Engineer: The target is an XRE family transcriptional regulator from Erwinia: MKTLLQVYFGKRVALLRKDKHLTQEALAEACDLNRTYLSGLETGKRNPSLSTISKLAKALGIQMKEIFI

The starting antibody Fv, numbered sequentially along each chain, is: VH: QVQLVQSGAEVKKPGSSVKVSCKASGGSLLLANVGWVRQAPGQGLEWVGSVVPLVGIANYARKFQGRVTITADKSSNIAYMELTSLRFEDTAVYYCARLVLLLSSLSDSDEDQVMDVWGQGTTVTVSS VL: QSALTQPPSASGSPGQSVTISCTGTYNDIGGTNYVSWYQQHAGKVPKLMIFEVSKRPSGVPDRFSGSKSGNTASLTVSGLQAEDEADYYCSSYSRRLGEWVFGGGTKLTVL

Computed backbone of the complex, before any changes:
């Protein structure tokens, strides 16, 4: 079941990924995730750990606060 | 269709505070960022700050740091901007706006129908 | 001083094209797609014309286009019409300042 926070977060990740011209495959590999997990994350179906969030921010080259701007 | 309705005009003395409200109807603020922008008479647009209502995280322009508080009440669908220690140069129209970047994401469809929605503005006049 | 530099004015005749520039640093413009353009007619609320550098919201005519090159974003208004006379502001999230910023604005006059 999706939560509003998971939907919000997933959309932000997708937008930031596309801003960097990265495929889901490329970002998932950079974060040691499979693409299916990342696809689910971007559509709000996953509740990622703090570790996963940190790896996403690093791979996207952003500060974590940019998710919430 | 979402509409943003702001509280009415305010006349304030220097050193006092003002709190402007921004109520959404026809949609929720929870999945949007709410920005606050001001415009002094004859001047350009200036960011004051923003809030992500879902998590209550606010971002402030450095110029206003320490004098502004931007909040959202999730249950009432209202965002607020409070500016303290008012100065004559704070005389301006203050706008709230729903920021476009996040709203198209709630649909599973491929259509991206993103609209930027602005409130009508609230005139704040600082006068002795 | 605005973090983003725009020319204070621009002008063109009906049917012509006008380009308005918006210049910052890499951390203001060059390294981000968070660039938008707003139109404001006198006495009216601002209206979003361009977001994410080059995307148009629904209802904005395709004669408004956006682009960027290096640290300069550009708004181009082609087929200029009398109603395009307005103030135009660029905006971005500046990683240098850690905040959203506006340019100083450009008054577009249709001759």
């Amino acid at each position: 079941m999706k939560t509003l926070l998971q939907v919000y977060f997933g959309k932000r990740v997708a937008l930031l990924r596309k801003d960097k011209h990265l495929t889901q495959e490329a970002l998932a590999e950079a974060c040691d995730l499979n693409r299916t997990y990342l696809s689910g994350l971007e559509t709000g179906k996953r509740n990622p750990s703090l570790s996963t969030i940190s790896k996403l921010a690093k791979a996207l080259g952003i500060q974590m606060k940019e998710i919430f701007i | 269709q979402v509409q943003l309705v702001q509280s009415g005009a305010e006349v304030k003395k220097p050193g006092s505070s003002v709190k402007v409200s921004c109520k959404a109807s026809g949609g929720s603020l929870l999945l949007a960022n709410v920005g606050w922008v001001r415009q002094a008479p004859g001047q350009g647009l200036e960011w004051v700050g923003s809030v992500v209502p879902l998590v209550g995280i606010a971002n402030y322009a450095r110029k206003f740091q320490g004098r502004v508080t931007i909040t959202a009440d999730k249950s009432s669908n209202i965002a607020y901007m409070e500016l303290t220690s008012l100065r004559f140069e704070d005389t301006a129209v203050y706008y709230c706006a729903r920021l476009v970047l996040l709203l198209s994401s709630l649909s599973d469809s491929d259509e991206d129908q993103v609209m930027d929605v602005w409130g009508q503005g609230t005139t704040v006049t600082v006068s002795s | 001083q605005s973090a983003l530099t725009q020319p204070p004015s621009a002008s063109g005749s009906p049917g012509q094209s006008v380009t308005i520039s918006c210049t910052g640093t890499y951390n203001d413009i060059g390294g981000t797609n968070y660039v938008s353009w707003y139109q404001q007619h006198a006495g009216k609320v601002p209206k979003l014309m361009i977001f994410e550098v080059s995307k148009r919201p629904s209802g904005v005519p395709d004669r408004f286009s956006g682009s960027k090159s290096g640290n300069t974003a550009s708004l181009t208004v082609s087929g200029l019409q009398a109603e395009d006379e307005a103030d135009y502001y660029c905006s971005s999230y500046s990683r240098r300042l850690g905040e959203w910023v506006f340019g100083g604005g450009t008054k577009l006059t249709v001759l």

Analyst: All structures and outcomes here are computed predictions, untested by experiment.

Engineer: Is H:L31S, in heavy-chain CDR-H1, a downgrade from the start?

Analyst: Yes, a predicted downgrade. Serine replaces a hydrophobic side chain with a small polar one, but neither design has a reliable pose, so contacts cannot explain the loss.

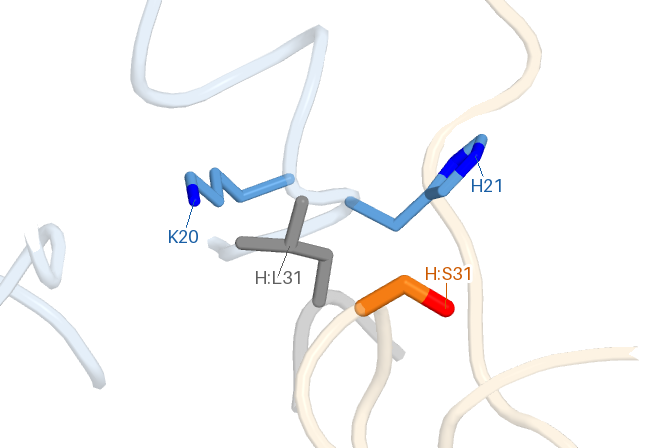
H:L31S near target Lys20 and His21, the old binder overlaid on the new pose, with the old side chain gray, the new orange and target residues blue. Only one of the repeated predictions is pictured each time, with dashes for its possible hydrogen bonds; the text counts only contacts that most of the models share.

Engineer: Say we combine H:S105W in CDR-H3 with L:R95E in light-chain CDR-L3. Gain, loss or no real change?

Analyst: A predicted loss. One change adds bulk and the other reverses a charge, but the pose stays uncertain and neither can be singled out.

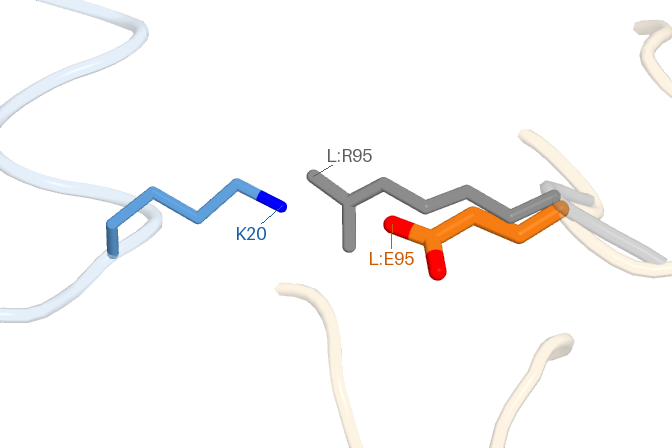
L:R95E near target Lys20, the old binder overlaid on the new pose.

Engineer: Is H:L31A likely to hurt the interaction?

Analyst: Yes, it likely hurts, again without a dependable pose. Alanine and serine both fall short, suggesting that leucine's larger hydrophobic side chain matters.

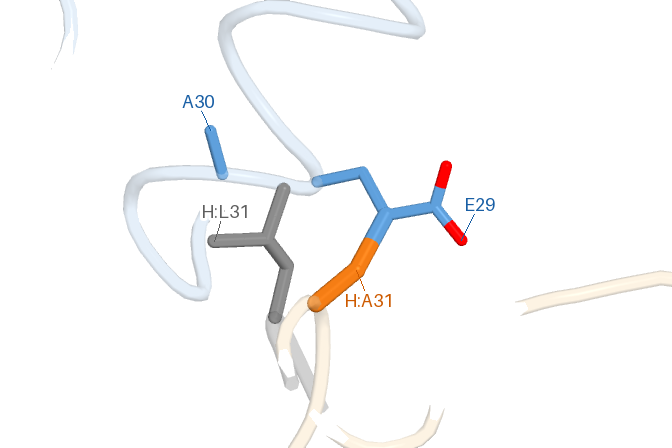
H:L31A near target Glu29 and Ala30, the old binder overlaid on the new pose.

Engineer: Is binding diminished with H:M115E, in CDR-H3?

Analyst: No, predicted binding is enhanced, making this the best design so far. A pose now emerges, yet H:Glu115 makes no lasting contact with the target. It may act indirectly, through the loop's shape.

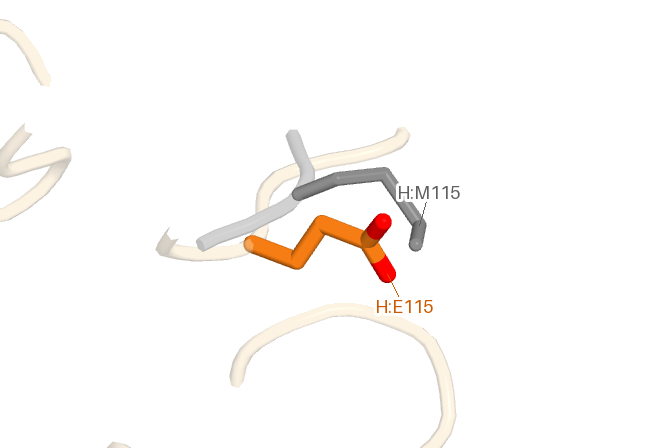
H:M115E, with no target residue close enough to draw.

Engineer: Does adding H:D108F and L:Y93W enhance binding?

Analyst: Yes, in the predictions, and both carry forward. Neither residue at H:108 holds a contact. L:Trp93 keeps the tyrosine's packing against target Lys65, Glu66 and Ile69 but loses its hydrogen bond to Lys65. Elsewhere, L:Asn33 and L:Tyr34 gain hydrogen bonds to target Asp19 and Arg12, while the heavy chain loses contacts with Phe68 and Ile69. Which change drives the gain is unclear.

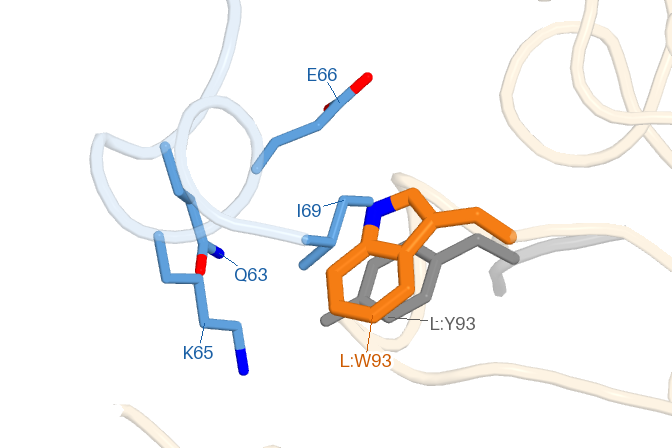
L:Y93W with target Gln63, Lys65, Glu66 and Ile69.

Engineer: Suppose we introduce H:N33H, L:Y34R and L:R95Y. What happens to binding?

Analyst: It is predicted to improve, so all three stay. H:Asn33 only grazes target Ile69, whereas histidine packs against it and hydrogen-bonds to Tyr8. In CDR-L1, L:Arg34 gives up the tyrosine's hydrogen bonds to target Arg12 and Glu66 for a salt bridge with Asp19 and packing on Leu15, though it sits near the like-charged Arg12. L:Tyr95 trades the arginine's salt bridge with Glu66 for a hydrogen bond to Asp19 and packing on Lys20. Converging on Asp19 plausibly helps, but no change is isolated.

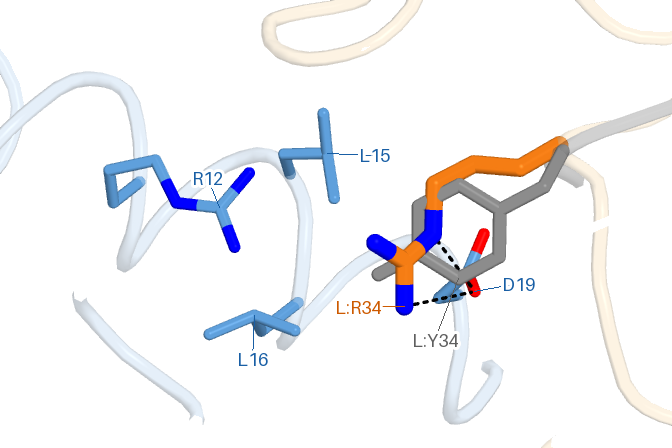
L:Y34R with target Arg12, Leu15, Leu16 and Asp19, the old binder overlaid on the new pose.

Engineer: Is the variant with H:L54Q, H:L106Q and L:Y26F a downgrade from the best design so far?

Analyst: Yes, a large predicted downgrade. H:Leu54, in CDR-H2, nestles against target Leu4, Leu5 and Tyr8, while glutamine merely brushes Leu5. H:Gln106 loses the leucine's packing on Lys11, and L:26 makes no steady contact either way. Putting polar amides where leucines cover nonpolar surface is the likely cost.

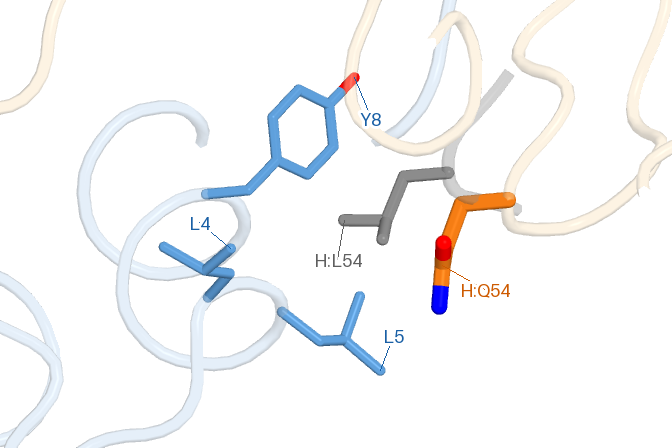
H:L54Q with target Leu4, Leu5 and Tyr8.

Engineer: Say we make H:L30R, H:L103I and L:N33R. Gain, loss or no real change?

Analyst: A predicted loss. H:Leu103 rests on target Tyr8 and Arg12, and isoleucine loses both, perhaps because it branches closer to the backbone. H:Arg30 drops a marginal contact with Leu4. L:Arg33 keeps the hydrogen bond to Asp19, which comes from the binder's backbone. The blame cannot be divided among them.

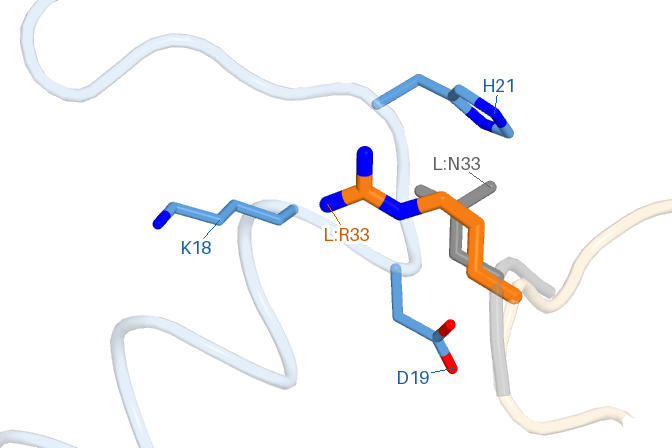
L:N33R with target Lys18, Asp19 and His21.

Engineer: Are L:R34K and L:Y95F likely to hurt?

Analyst: Yes, they likely hurt badly, and the pose becomes unreliable. Both original residues engage target Asp19. Lysine keeps the charge but lacks arginine's broad hydrogen-bonding group, and phenylalanine lacks tyrosine's hydroxyl. Either could be responsible.

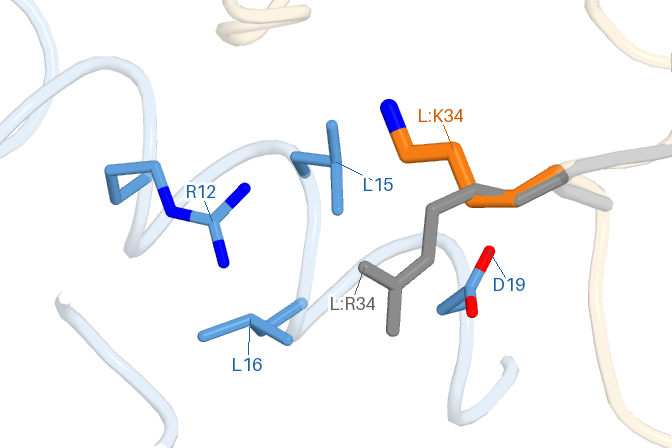
L:R34K with target Arg12, Leu15, Leu16 and Asp19, the variant overlaid on the earlier design's pose.

Engineer: Is binding diminished with H:S107E and L:Y95L?

Analyst: Yes, predicted binding falls sharply, with no trustworthy pose. H:Ser107 only skims target Lys11, whereas L:Tyr95 bonds to Asp19 and lies against Lys20. Leucine has neither ring nor hydroxyl, making it the likelier culprit.

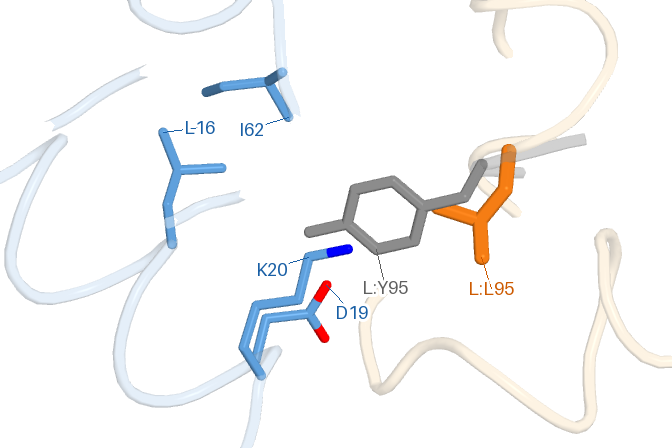
L:Y95L with target Leu16, Asp19, Lys20 and Ile62.

Engineer: Do H:L31I and H:I57P enhance binding?

Analyst: No, they greatly reduce predicted binding and leave the pose uncertain. H:Leu31 packs against target Leu4, and H:Ile57 against Phe68. Isoleucine may fit the first site poorly, or proline may distort CDR-H2.

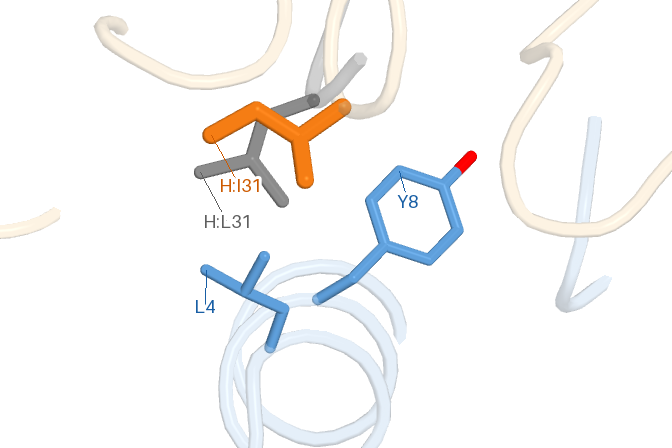
H:L31I with target Leu4 and Tyr8.

Engineer: Suppose we introduce H:S105R and L:R34I. What happens?

Analyst: Binding is predicted to weaken greatly. L:Ile34 still touches target Asp19 but cannot form the salt bridge, and the Leu15 contact goes. H:Arg105 loses the serine's backbone hydrogen bond to Lys11 and brings a positive charge near it. Both plausibly cost more than is gained by removing the like charge beside target Arg12.

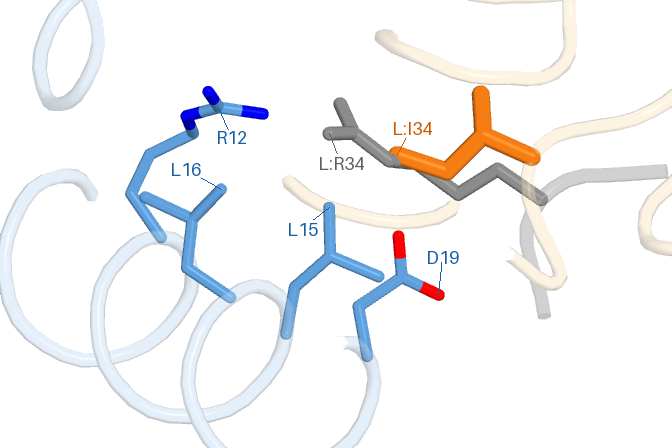
L:R34I with target Arg12, Leu15, Leu16 and Asp19.

Engineer: Is H:S107D a downgrade?

Analyst: No, it is predicted to be a lateral move, and serine stays. Aspartate forms no salt bridge with target Lys11, and the serine's faint contact goes, as does H:Leu103's packing on Arg12. Tolerance of an acid here hints that L:Y95L caused the earlier drop, although glutamate could behave differently.

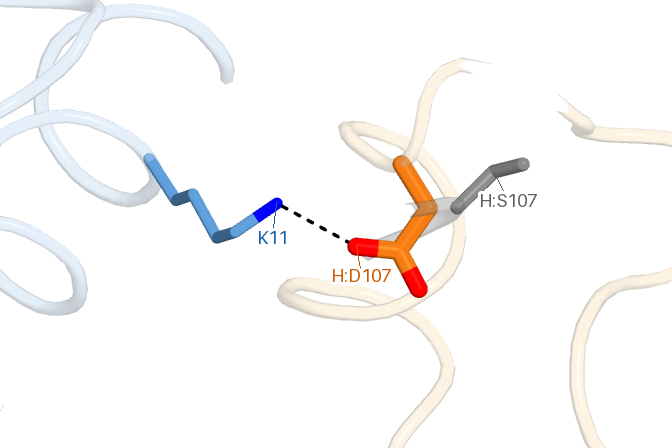
H:S107D with target Lys11.

Engineer: Say we make H:L99K, at the base of CDR-H3. Gain, loss or no real change?

Analyst: A predicted gain, and it carries forward. Neither side chain steadily touches the target, so the effect is probably a rearranged loop. H:Leu101 gains a backbone hydrogen bond to target Lys11 and packing on Leu15. H:Leu103 shifts from Tyr8 and Arg12 to Lys11, and H:Leu102 loses its backbone bond to Arg12.

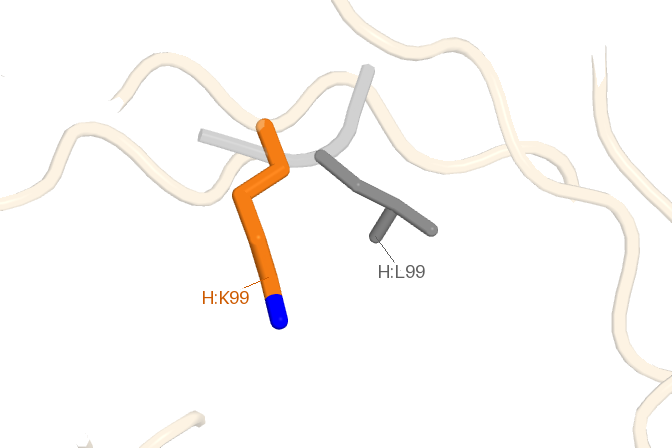
H:L99K, with no target residue close enough to draw.

Engineer: Are H:D112W and L:W93Y likely to hurt?

Analyst: No, they are predicted to help, and both are kept. H:Trp112 exchanges the aspartate's salt bridge with target Lys18 for packing on Lys11, whose long nonpolar stem suits an aromatic ring. H:Asp110 takes over the bridge, and H:His33 and H:Val52 gain contact with Phe68, though contacts with Leu15 are lost. The restored L:Tyr93 hydrogen-bonds to Glu66 and packs on Glu66 and Ile69, just as tryptophan does. That points toward H:D112W without proving it.

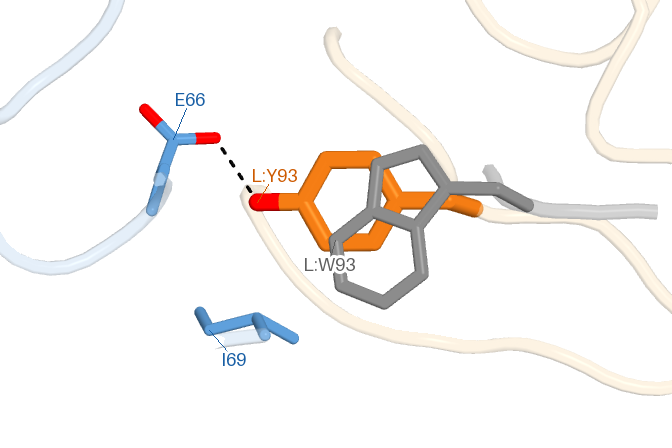
L:W93Y with target Glu66 and Ile69.

Engineer: Which design is best overall?

Analyst: This last variant, with a confidently modelled interface and far better predicted binding than the start. It carries H:N33H, H:L99K, H:D108F, H:D112W, H:M115E, L:Y34R and L:R95Y: VH: QVQLVQSGAEVKKPGSSVKVSCKASGGSLLLAHVGWVRQAPGQGLEWVGSVVPLVGIANYARKFQGRVTITADKSSNIAYMELTSLRFEDTAVYYCARKVLLLSSLSFSDEWQVEDVWGQGTTVTVSS VL: QSALTQPPSASGSPGQSVTISCTGTYNDIGGTNRVSWYQQHAGKVPKLMIFEVSKRPSGVPDRFSGSKSGNTASLTVSGLQAEDEADYYCSSYSYRLGEWVFGGGTKLTVL

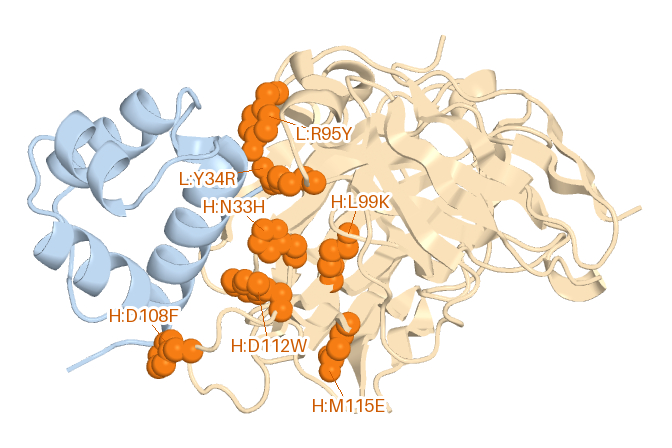
The final complex, target pale blue and binder pale orange, with side chains that differ from the start as orange spheres.

Engineer: What does this target want from a binder?

Analyst: The predictions favor hydrophobic cover for target Leu4, Leu5, Tyr8 and Phe68, supplied by leucines at H:31 and H:54, valines at H:52 and H:55, and H:Ile57. H:His33 adds a ring that hydrogen-bonds to Tyr8 and reaches Phe68 and Ile69, while an aromatic residue at L:93 covers Glu66 and Ile69.

Target Asp19 is the polar anchor, taking hydrogen bonds from L:Thr32, L:Tyr95 and the L:Asn33 backbone. Arginine is favored at L:34, although in the final model it packs on Asp19 and bonds to the Ile69 backbone, without the earlier salt bridge. In CDR-H3, the models favor an acid facing target Lys18 and a ring against Lys11, with H:Lys99 and H:Glu115 apparently helping indirectly.

They argue against shrinking H:Leu31 and, on evidence from combined changes, against making H:54 polar, putting proline at H:57, or replacing L:Arg34 or L:Tyr95, even with close chemical relatives.